# Nanobody substitutions against a Bacteroidales winged helix-turn-helix protein

The target is a winged helix-turn-helix domain-containing protein from Bacteroidales; the sequence used may represent just one domain.

Target sequence: MNKEEIGLNAGMVWHLLSDNAKWSYRTLKEKAGLGDRELGAALGWLAREDKIEIHQEGDELYVSLGINIFIG

Starting nanobody (VHH): QVQLQESGGGLVQAGGSLRLSCAASGSTSRIARHDWDRQAPGKQRELVATISVGGYTNYADSVKGRFTISRDNAKNTVYLQMNSLKPEDTAVYYCNANVALSFHVFETYWGQGTQVTVSS

Computed backbone of the complex, before any changes:
Amino acid sequence: MNKEEIGLNAGMVWHLLSDNAKWSYRTLKEKAGLGDRELGAALGWLAREDKIEIHQEGDELYVSLGINIFIG
Amino acid sequence: QVQLQESGGGLVQAGGSLRLSCAASGSTSRIARHDWDRQAPGKQRELVATISVGGYTNYADSVKGRFTISRDNAKNTVYLQMNSLKPEDTAVYYCNANVALSFHVFETYWGQGTQVTVSS
């Protein structure tokens, strides 16, 4: 896994999130077709850029777009 | 632009095996994911298998343990090895690629499909 792959995966994951819904980690992983290491790295990339919100609810992580994504 | 060419379809008896190929040409360095989908007559298209740019694979429940997706980066070719074929696997199989046009903009490119027919 290298920086180019992480960037491609991050872009793809962000594209999937464009429906502005809250995604469970499990569902996002399935839809993206990624393993835990790949999705984790992609989410880390997006989180560092403030493109997503991540929060724990019970035993599940949830991911959604950050509030500033729709400024335009 | 990415062009996809499927091959390897045909008629096979139940219990048999078939290997599909999907050769990619054009701007292949920006492919984030390859998929194989299939569509039987009168049914909705369904995802069969995926392979990520990093090589992670995923499968529909109906084909797990029987089908294997793989990739040869030197040939820009993705394969679907189909073993223990059943009549319900009869469908047109489509290769597709999800390609980054920019960091945030993706487009899906499709092959024309290849027929797989499994006789009982």
């Amino acid at each position: 896994m290298n920086k180019e792959e992480i960037g491609l995966n991050a872009g793809m994951v962000w594209h999937l999130l464009s429906d502005n819904a809250k995604w469970s980690y499990r569902t996002l992983k399935e839809k993206a077709g990624l393993g835990d290491r790949e999705l984790g790295a992609a989410l880390g990339w997006l989180a560092r850029e403030d493109k997503i919100e991540i929060h724990q609810e019970g035993d599940e992580l949830y991911v959604s777009l950050g509030i500033n994504i729709f400024i335009g | 632009q990415v062009q996809l060419q499927e091959s390897g379809g045909g008629l096979v008896q139940a219990g048999g095996s078939l290997r599909l190929s999907c050769a990619a040409s054009g701007s292949t360095s920006r492919i984030a994911r390859h998929d194989w989908d299939r569509q039987a007559p009168g049914k909705q298209r369904e995802l069969v298998a995926t392979i990520s740019v990093g090589g992670y694979t995923n499968y529909a429940d109906s084909v797990k343990g029987r089908f294997t997706i793989s990739r040869d980066n030197a040939k820009n070719t993705v394969y679907l090895q189909m073993n223990s074929l059943k009549p319900e696997d009869t469908a047109v199989y489509y290769c597709n690629a999800n390609v980054a046009l920019s960091f945030h903009v993706f487009e899906t490119y499709w092959g024309q499909g290849t027929q797989v027919t499994v006789s009982s």

Numbering is sequential along each chain and follows no antibody scheme. The site comprises a helical surface around target G11, M12, W14 and H15, and an adjacent loop, G33 to G35. The starting binder meets it with all three complementarity-determining regions (CDRs).

All structures and effects on binding described here come from computation, not experiment. Each variant is made from, and compared with, the incumbent, the best design up to that point.

## F106Y

The F106Y variant's predicted affinity is about that of the starting design, which is retained. In CDR3, either ring lies against target G11, M12 and H15. The added hydroxyl forms hydrogen bonds to the backbone of target L8 and M12, with no evident benefit.

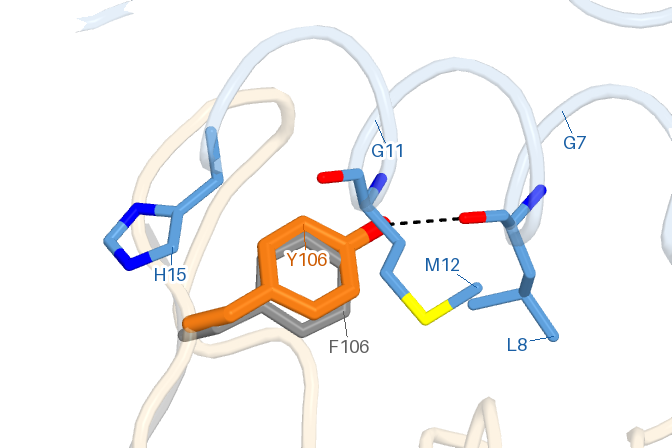
F106Y beside target L8, G11, M12 and H15, with the old side chain gray, the new one orange and target residues blue. Each close-up shows one of several predicted models, with close polar atoms joined by dashes; the discussion ignores those that don't recur across predictions.

## N58T

Introducing N58T improves the modelled grip on the target, and this variant becomes the incumbent. In CDR2, asparagine only grazes target E30, whereas threonine rests against target G33. A short, branched side chain may fit well against the backbone that glycine leaves exposed.

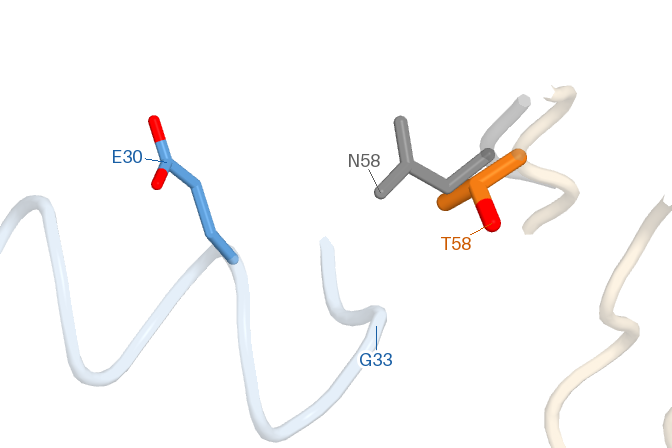
N58T with target E30 and G33.

## F106Y on the N58T background

With T58 present, the F106Y variant is predicted to associate about as readily as the incumbent and is not kept. Tyrosine makes the same contacts as before, and binder A32 gains one with target M12. The cost of stripping water from the hydroxyl may offset its hydrogen bonds.

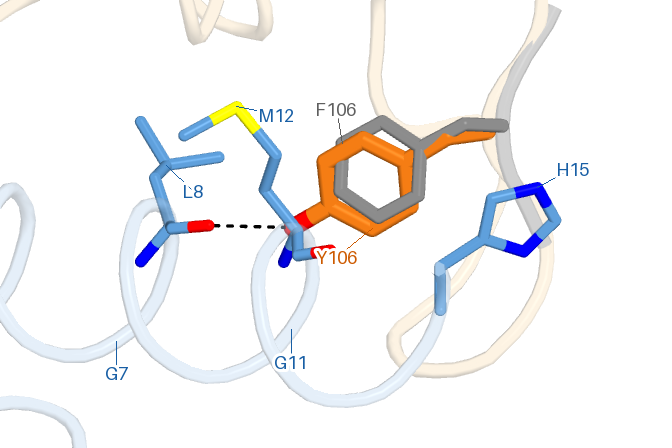
F106Y with target G7, L8, G11, M12 and H15.

## Y56N

Computed affinity falls with Y56N, so tyrosine stays. Its CDR2 ring covers target G33, L34, G35 and E38. Asparagine retains the L34 contact and hydrogen-bonds to both glycine backbones, which apparently does not make up for the loss of a broad, flat surface.

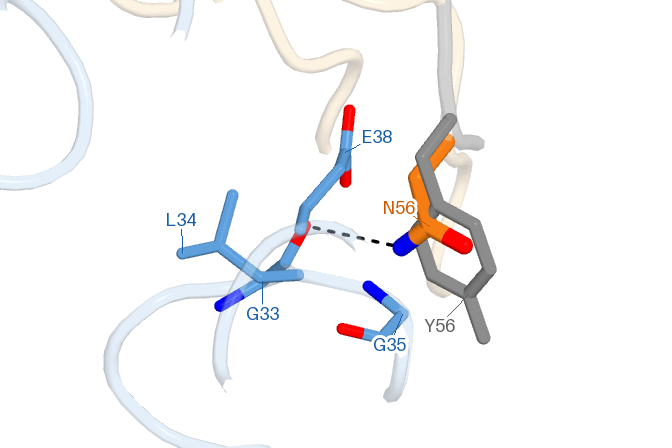
Y56N with target G33, L34, G35 and E38.

## H104Y

H104Y strengthens the predicted hold on the target and is carried forward. In CDR3, histidine touches target W14, and its backbone hydrogen-bonds to target H15. Tyrosine gives up that bond but spans target W14, L46 and K51, taking over the last two from binder F103, which shifts toward target G7. The longer aromatic side chain probably fills this largely nonpolar patch more completely.

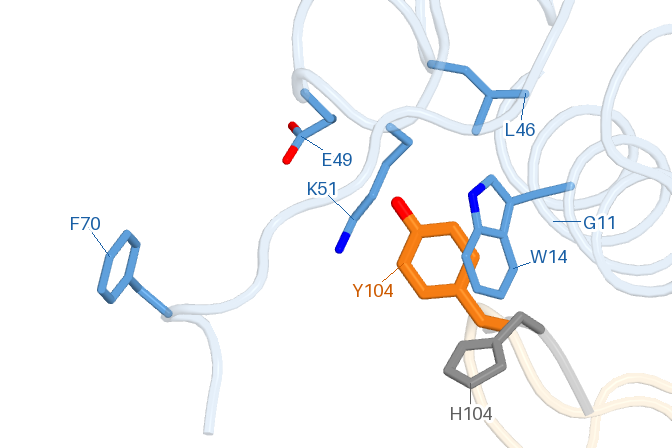
H104Y with target G11, W14, L46, E49, K51 and F70.

## S29T

The S29T variant is expected to bind about as well as the incumbent and is set aside. In CDR1, serine brushes target E4 and L8, and threonine only L8. The position seems too peripheral for an extra methyl group to matter.

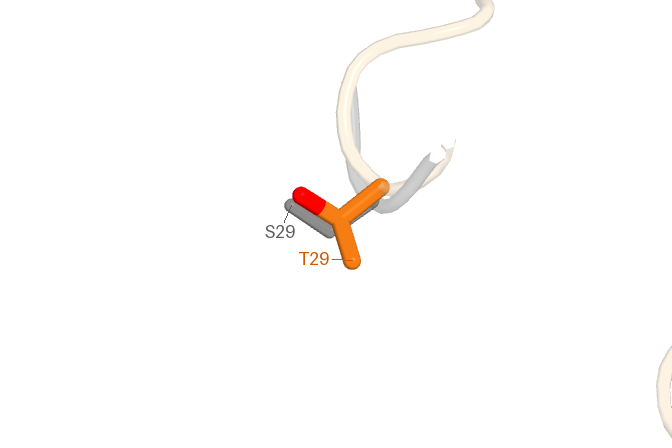
S29T, with no target residue near enough to be drawn.

## N98L

Predicted affinity rises with N98L, giving a new incumbent. Asparagine at this CDR3 position has no stable target contact, while leucine reaches target M12, plausibly helping to bury its hydrophobic side chain. Contacts also appear between binder A32 and target L8, and binder Y104 and target G11, along with a hydrogen bond from binder S52 to target E38.

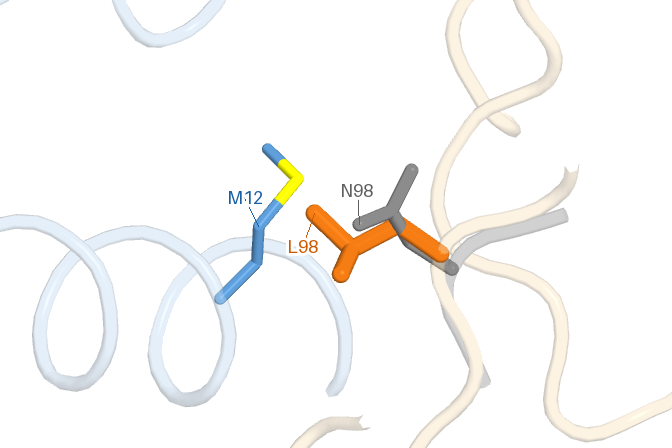
N98L with target M12.

## F103S

F103S leaves the modelled grip essentially unchanged and is not adopted. The CDR3 phenylalanine lies against target G7, G11 and W45, whereas serine scarcely reaches G11. The contacts do not explain why removing the ring costs so little.

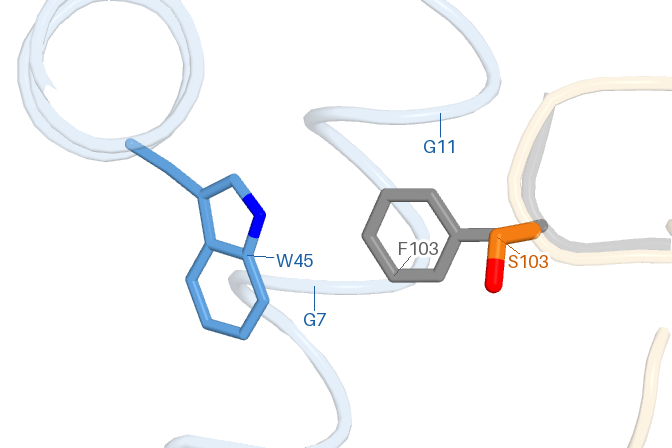
F103S with target G7, G11 and W45.

## Y104P

The Y104P variant is predicted to associate far less readily than the incumbent and is dropped. By now, tyrosine contacts target G11, W14, L46 and K51 and hydrogen-bonds to target E49. Proline retains only W14, and binder F103 moves toward target W14 and K51. Proline's constrained backbone may distort CDR3, compounding the loss of the aromatic ring.

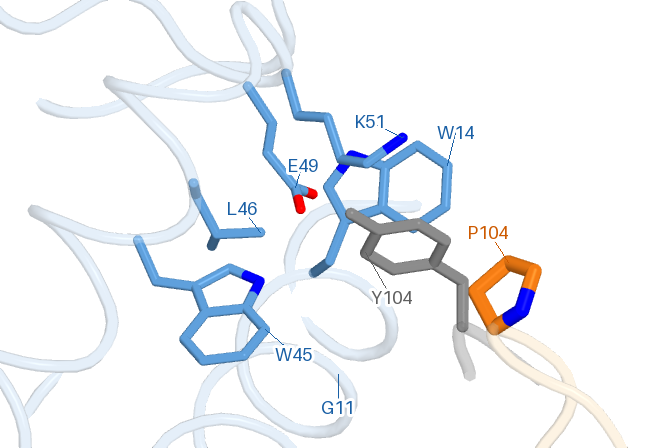
Y104P with target G11, W14, W45, L46, E49 and K51.

## V53P

Computed affinity is lower with V53P, and valine is retained. In CDR2, valine sits against target E5 and L8, while proline only skims these and N9. Binder R33 also loses its contact with target M12, suggesting that the disturbance spreads beyond CDR2.

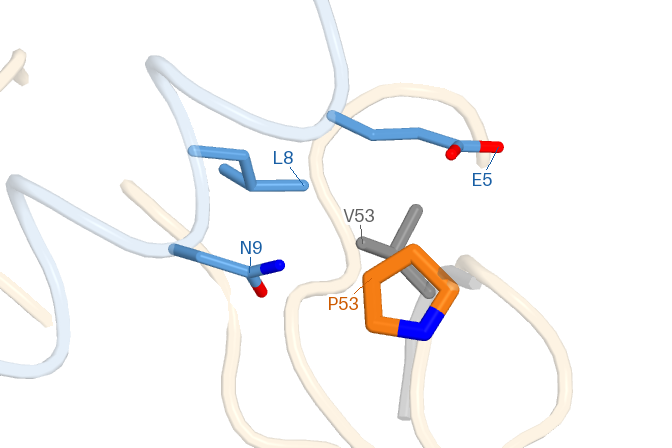
V53P with target E5, L8 and N9.

## Y104W

Y104W makes little difference to the predicted hold, so the incumbent stands. Tryptophan covers target G11, W14, L46 and K51 as tyrosine does, and touches target E49 without hydrogen-bonding to it. The bond from binder S52 to target E38 also disappears. Aromatic coverage appears to matter more here than the tyrosine hydroxyl.

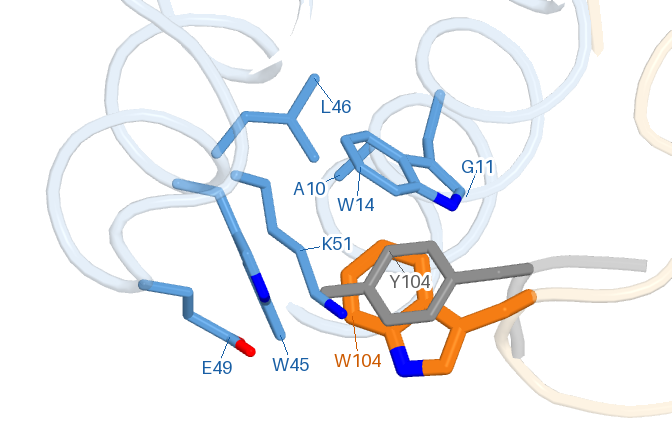
Y104W with target A10, G11, W14, W45, L46, E49 and K51.

## Y104H

Reverting through Y104H is expected to weaken association, and tyrosine stays. Histidine again reaches only target W14, while binder F103 returns to target A10, L46 and K51. That rearrangement apparently cannot replace a larger ring at position 104.

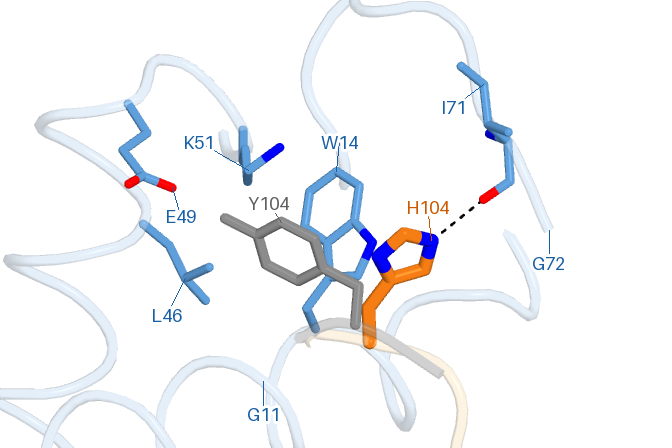
Y104H with target G11, W14, L46, E49, K51, I71 and G72.

## S52N

The S52N variant has lower predicted affinity and is discarded. Both CDR2 side chains hydrogen-bond to target E38, and asparagine adds a bond to the target G33 backbone. However, binder R33 loses target M12 and binder Y104 loses target L46, so accommodating the larger residue may displace the nanobody.

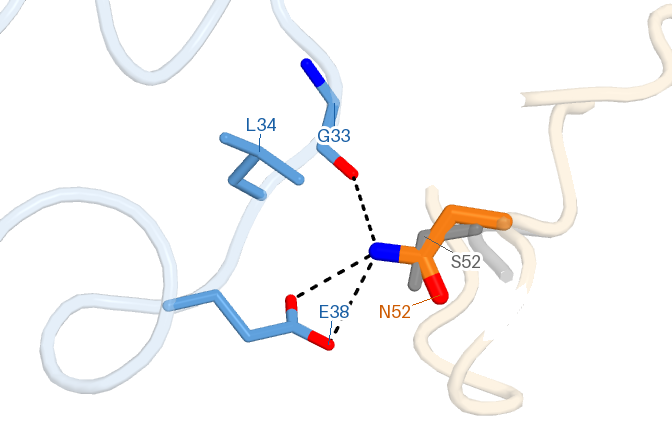
S52N with target G33, L34 and E38.

## Y104L

Y104L loosens the modelled grip and is not kept. Of tyrosine's contacts, leucine preserves only target W14, and binder A32 and V53 both lose target L8. Hydrophobicity alone seems insufficient without the reach of a large, flat ring.

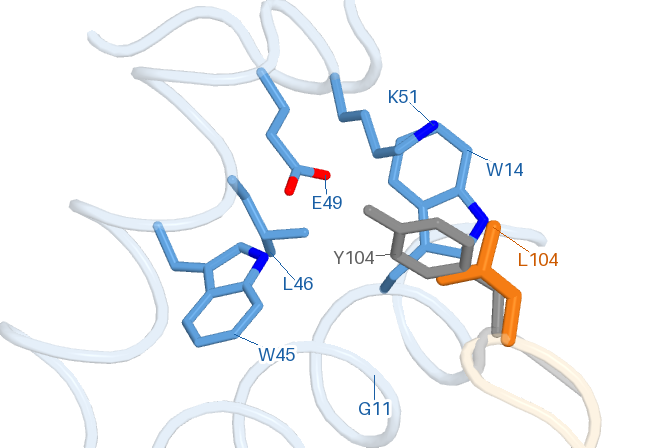
Y104L with target G11, W14, W45, L46, E49 and K51.

## A32M

The A32M variant is predicted to bind far more poorly, and alanine is retained. This CDR1 alanine fits against target L8 and M12. With methionine, no reliable binding arrangement emerges, so crowding against the helix is a plausible but unconfirmed cause.

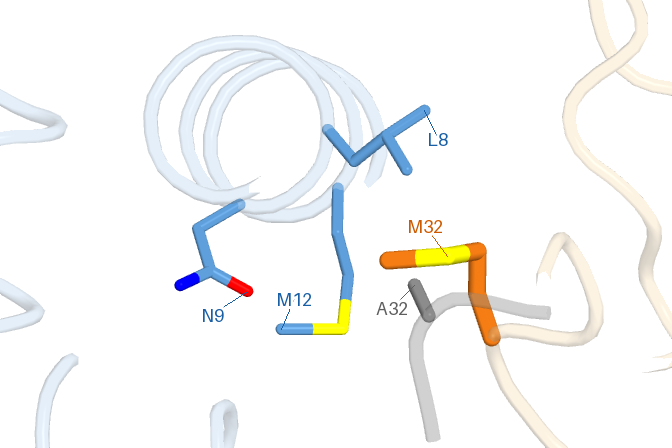
A32M with target L8, N9 and M12.

## T58E

Computed affinity declines with T58E, leaving the incumbent in place. Glutamate gives up threonine's contact with target G33 and finds no lasting partner, while binder R33 loses target M12. A long, charged side chain seems poorly suited to resting on this loop.

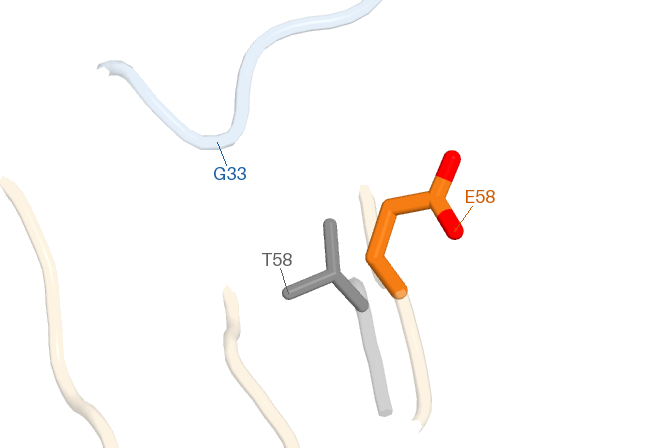
T58E with target G33.

## F106W

F106W leaves the predicted hold about the same and is not adopted. Tryptophan keeps phenylalanine's contacts with target L8, G11, M12 and H15 and adds a hydrogen bond to the G11 backbone. Contacts at binder F103 and Y104 shift, possibly offsetting any gain.

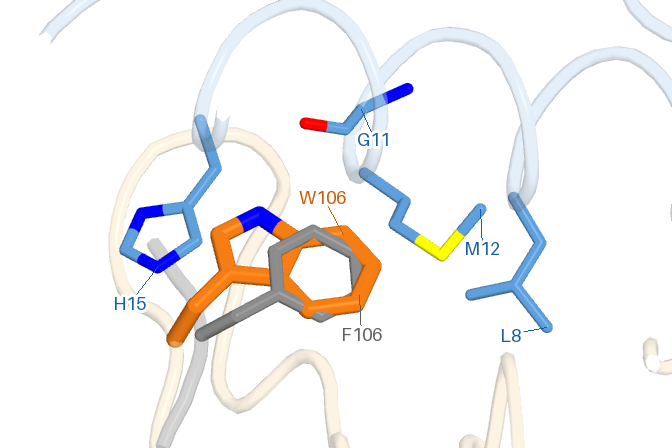
F106W with target L8, G11, M12 and H15.

## G55A

The G55A variant is expected to associate about as readily as the incumbent, which is retained. The CDR2 glycine is only marginally in contact with target E38, and alanine has no consistent partner, so the methyl group probably lies outside the interface.

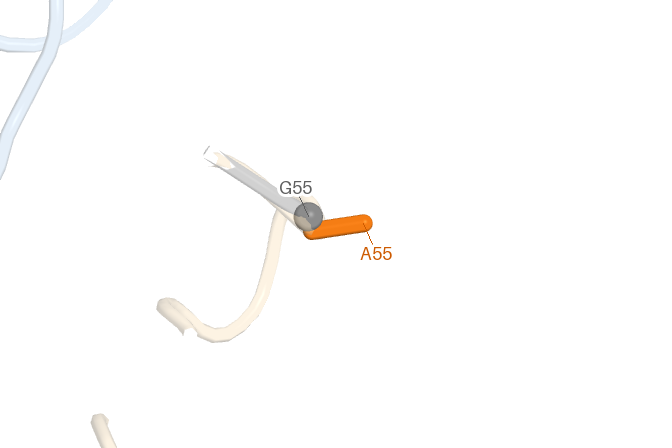
G55A, with no target residue near enough to be drawn.

## Final design

The best design carries N58T, N98L and H104Y. It is predicted to bind far better than the starting nanobody, with moderate confidence in the modelled interface.

Final sequence: QVQLQESGGGLVQAGGSLRLSCAASGSTSRIARHDWDRQAPGKQRELVATISVGGYTTYADSVKGRFTISRDNAKNTVYLQMNSLKPEDTAVYYCNALVALSFYVFETYWGQGTQVTVSS

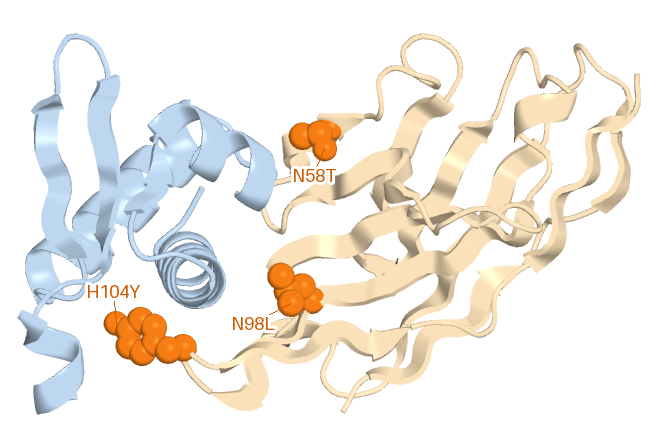
The final complex, with the target pale blue, the binder pale orange and side chains that differ from the start as orange spheres.

## What the target wants from a binder

The predictions favor close, largely nonpolar coverage of the helical surface. Binder position 104 needs a large aromatic side chain, tyrosine or tryptophan, spanning target G11, W14, L46 and K51; histidine, leucine and especially proline fall short. Target M12 is best surrounded by leucine at binder 98 and a small residue at binder 32, alongside binder R33 and the ring at 106, where phenylalanine, tyrosine and tryptophan perform alike.

In CDR2, the predictions favor Y56 across the target G33 to G35 loop, compact T58 against target G33, S52 bonded to target E38, and V53 against target E5 and L8. Binder positions 29, 55 and 103 each tolerate the one substitution tested.

Changes to avoid are bulk at binder 32, proline at 53 or 104, glutamate at 58, and asparagine at 52 or 56. Extra hydrogen bonds to the target backbone bring no predicted gain at 52, 56 or 106, whereas every retained substitution adds packing against the target.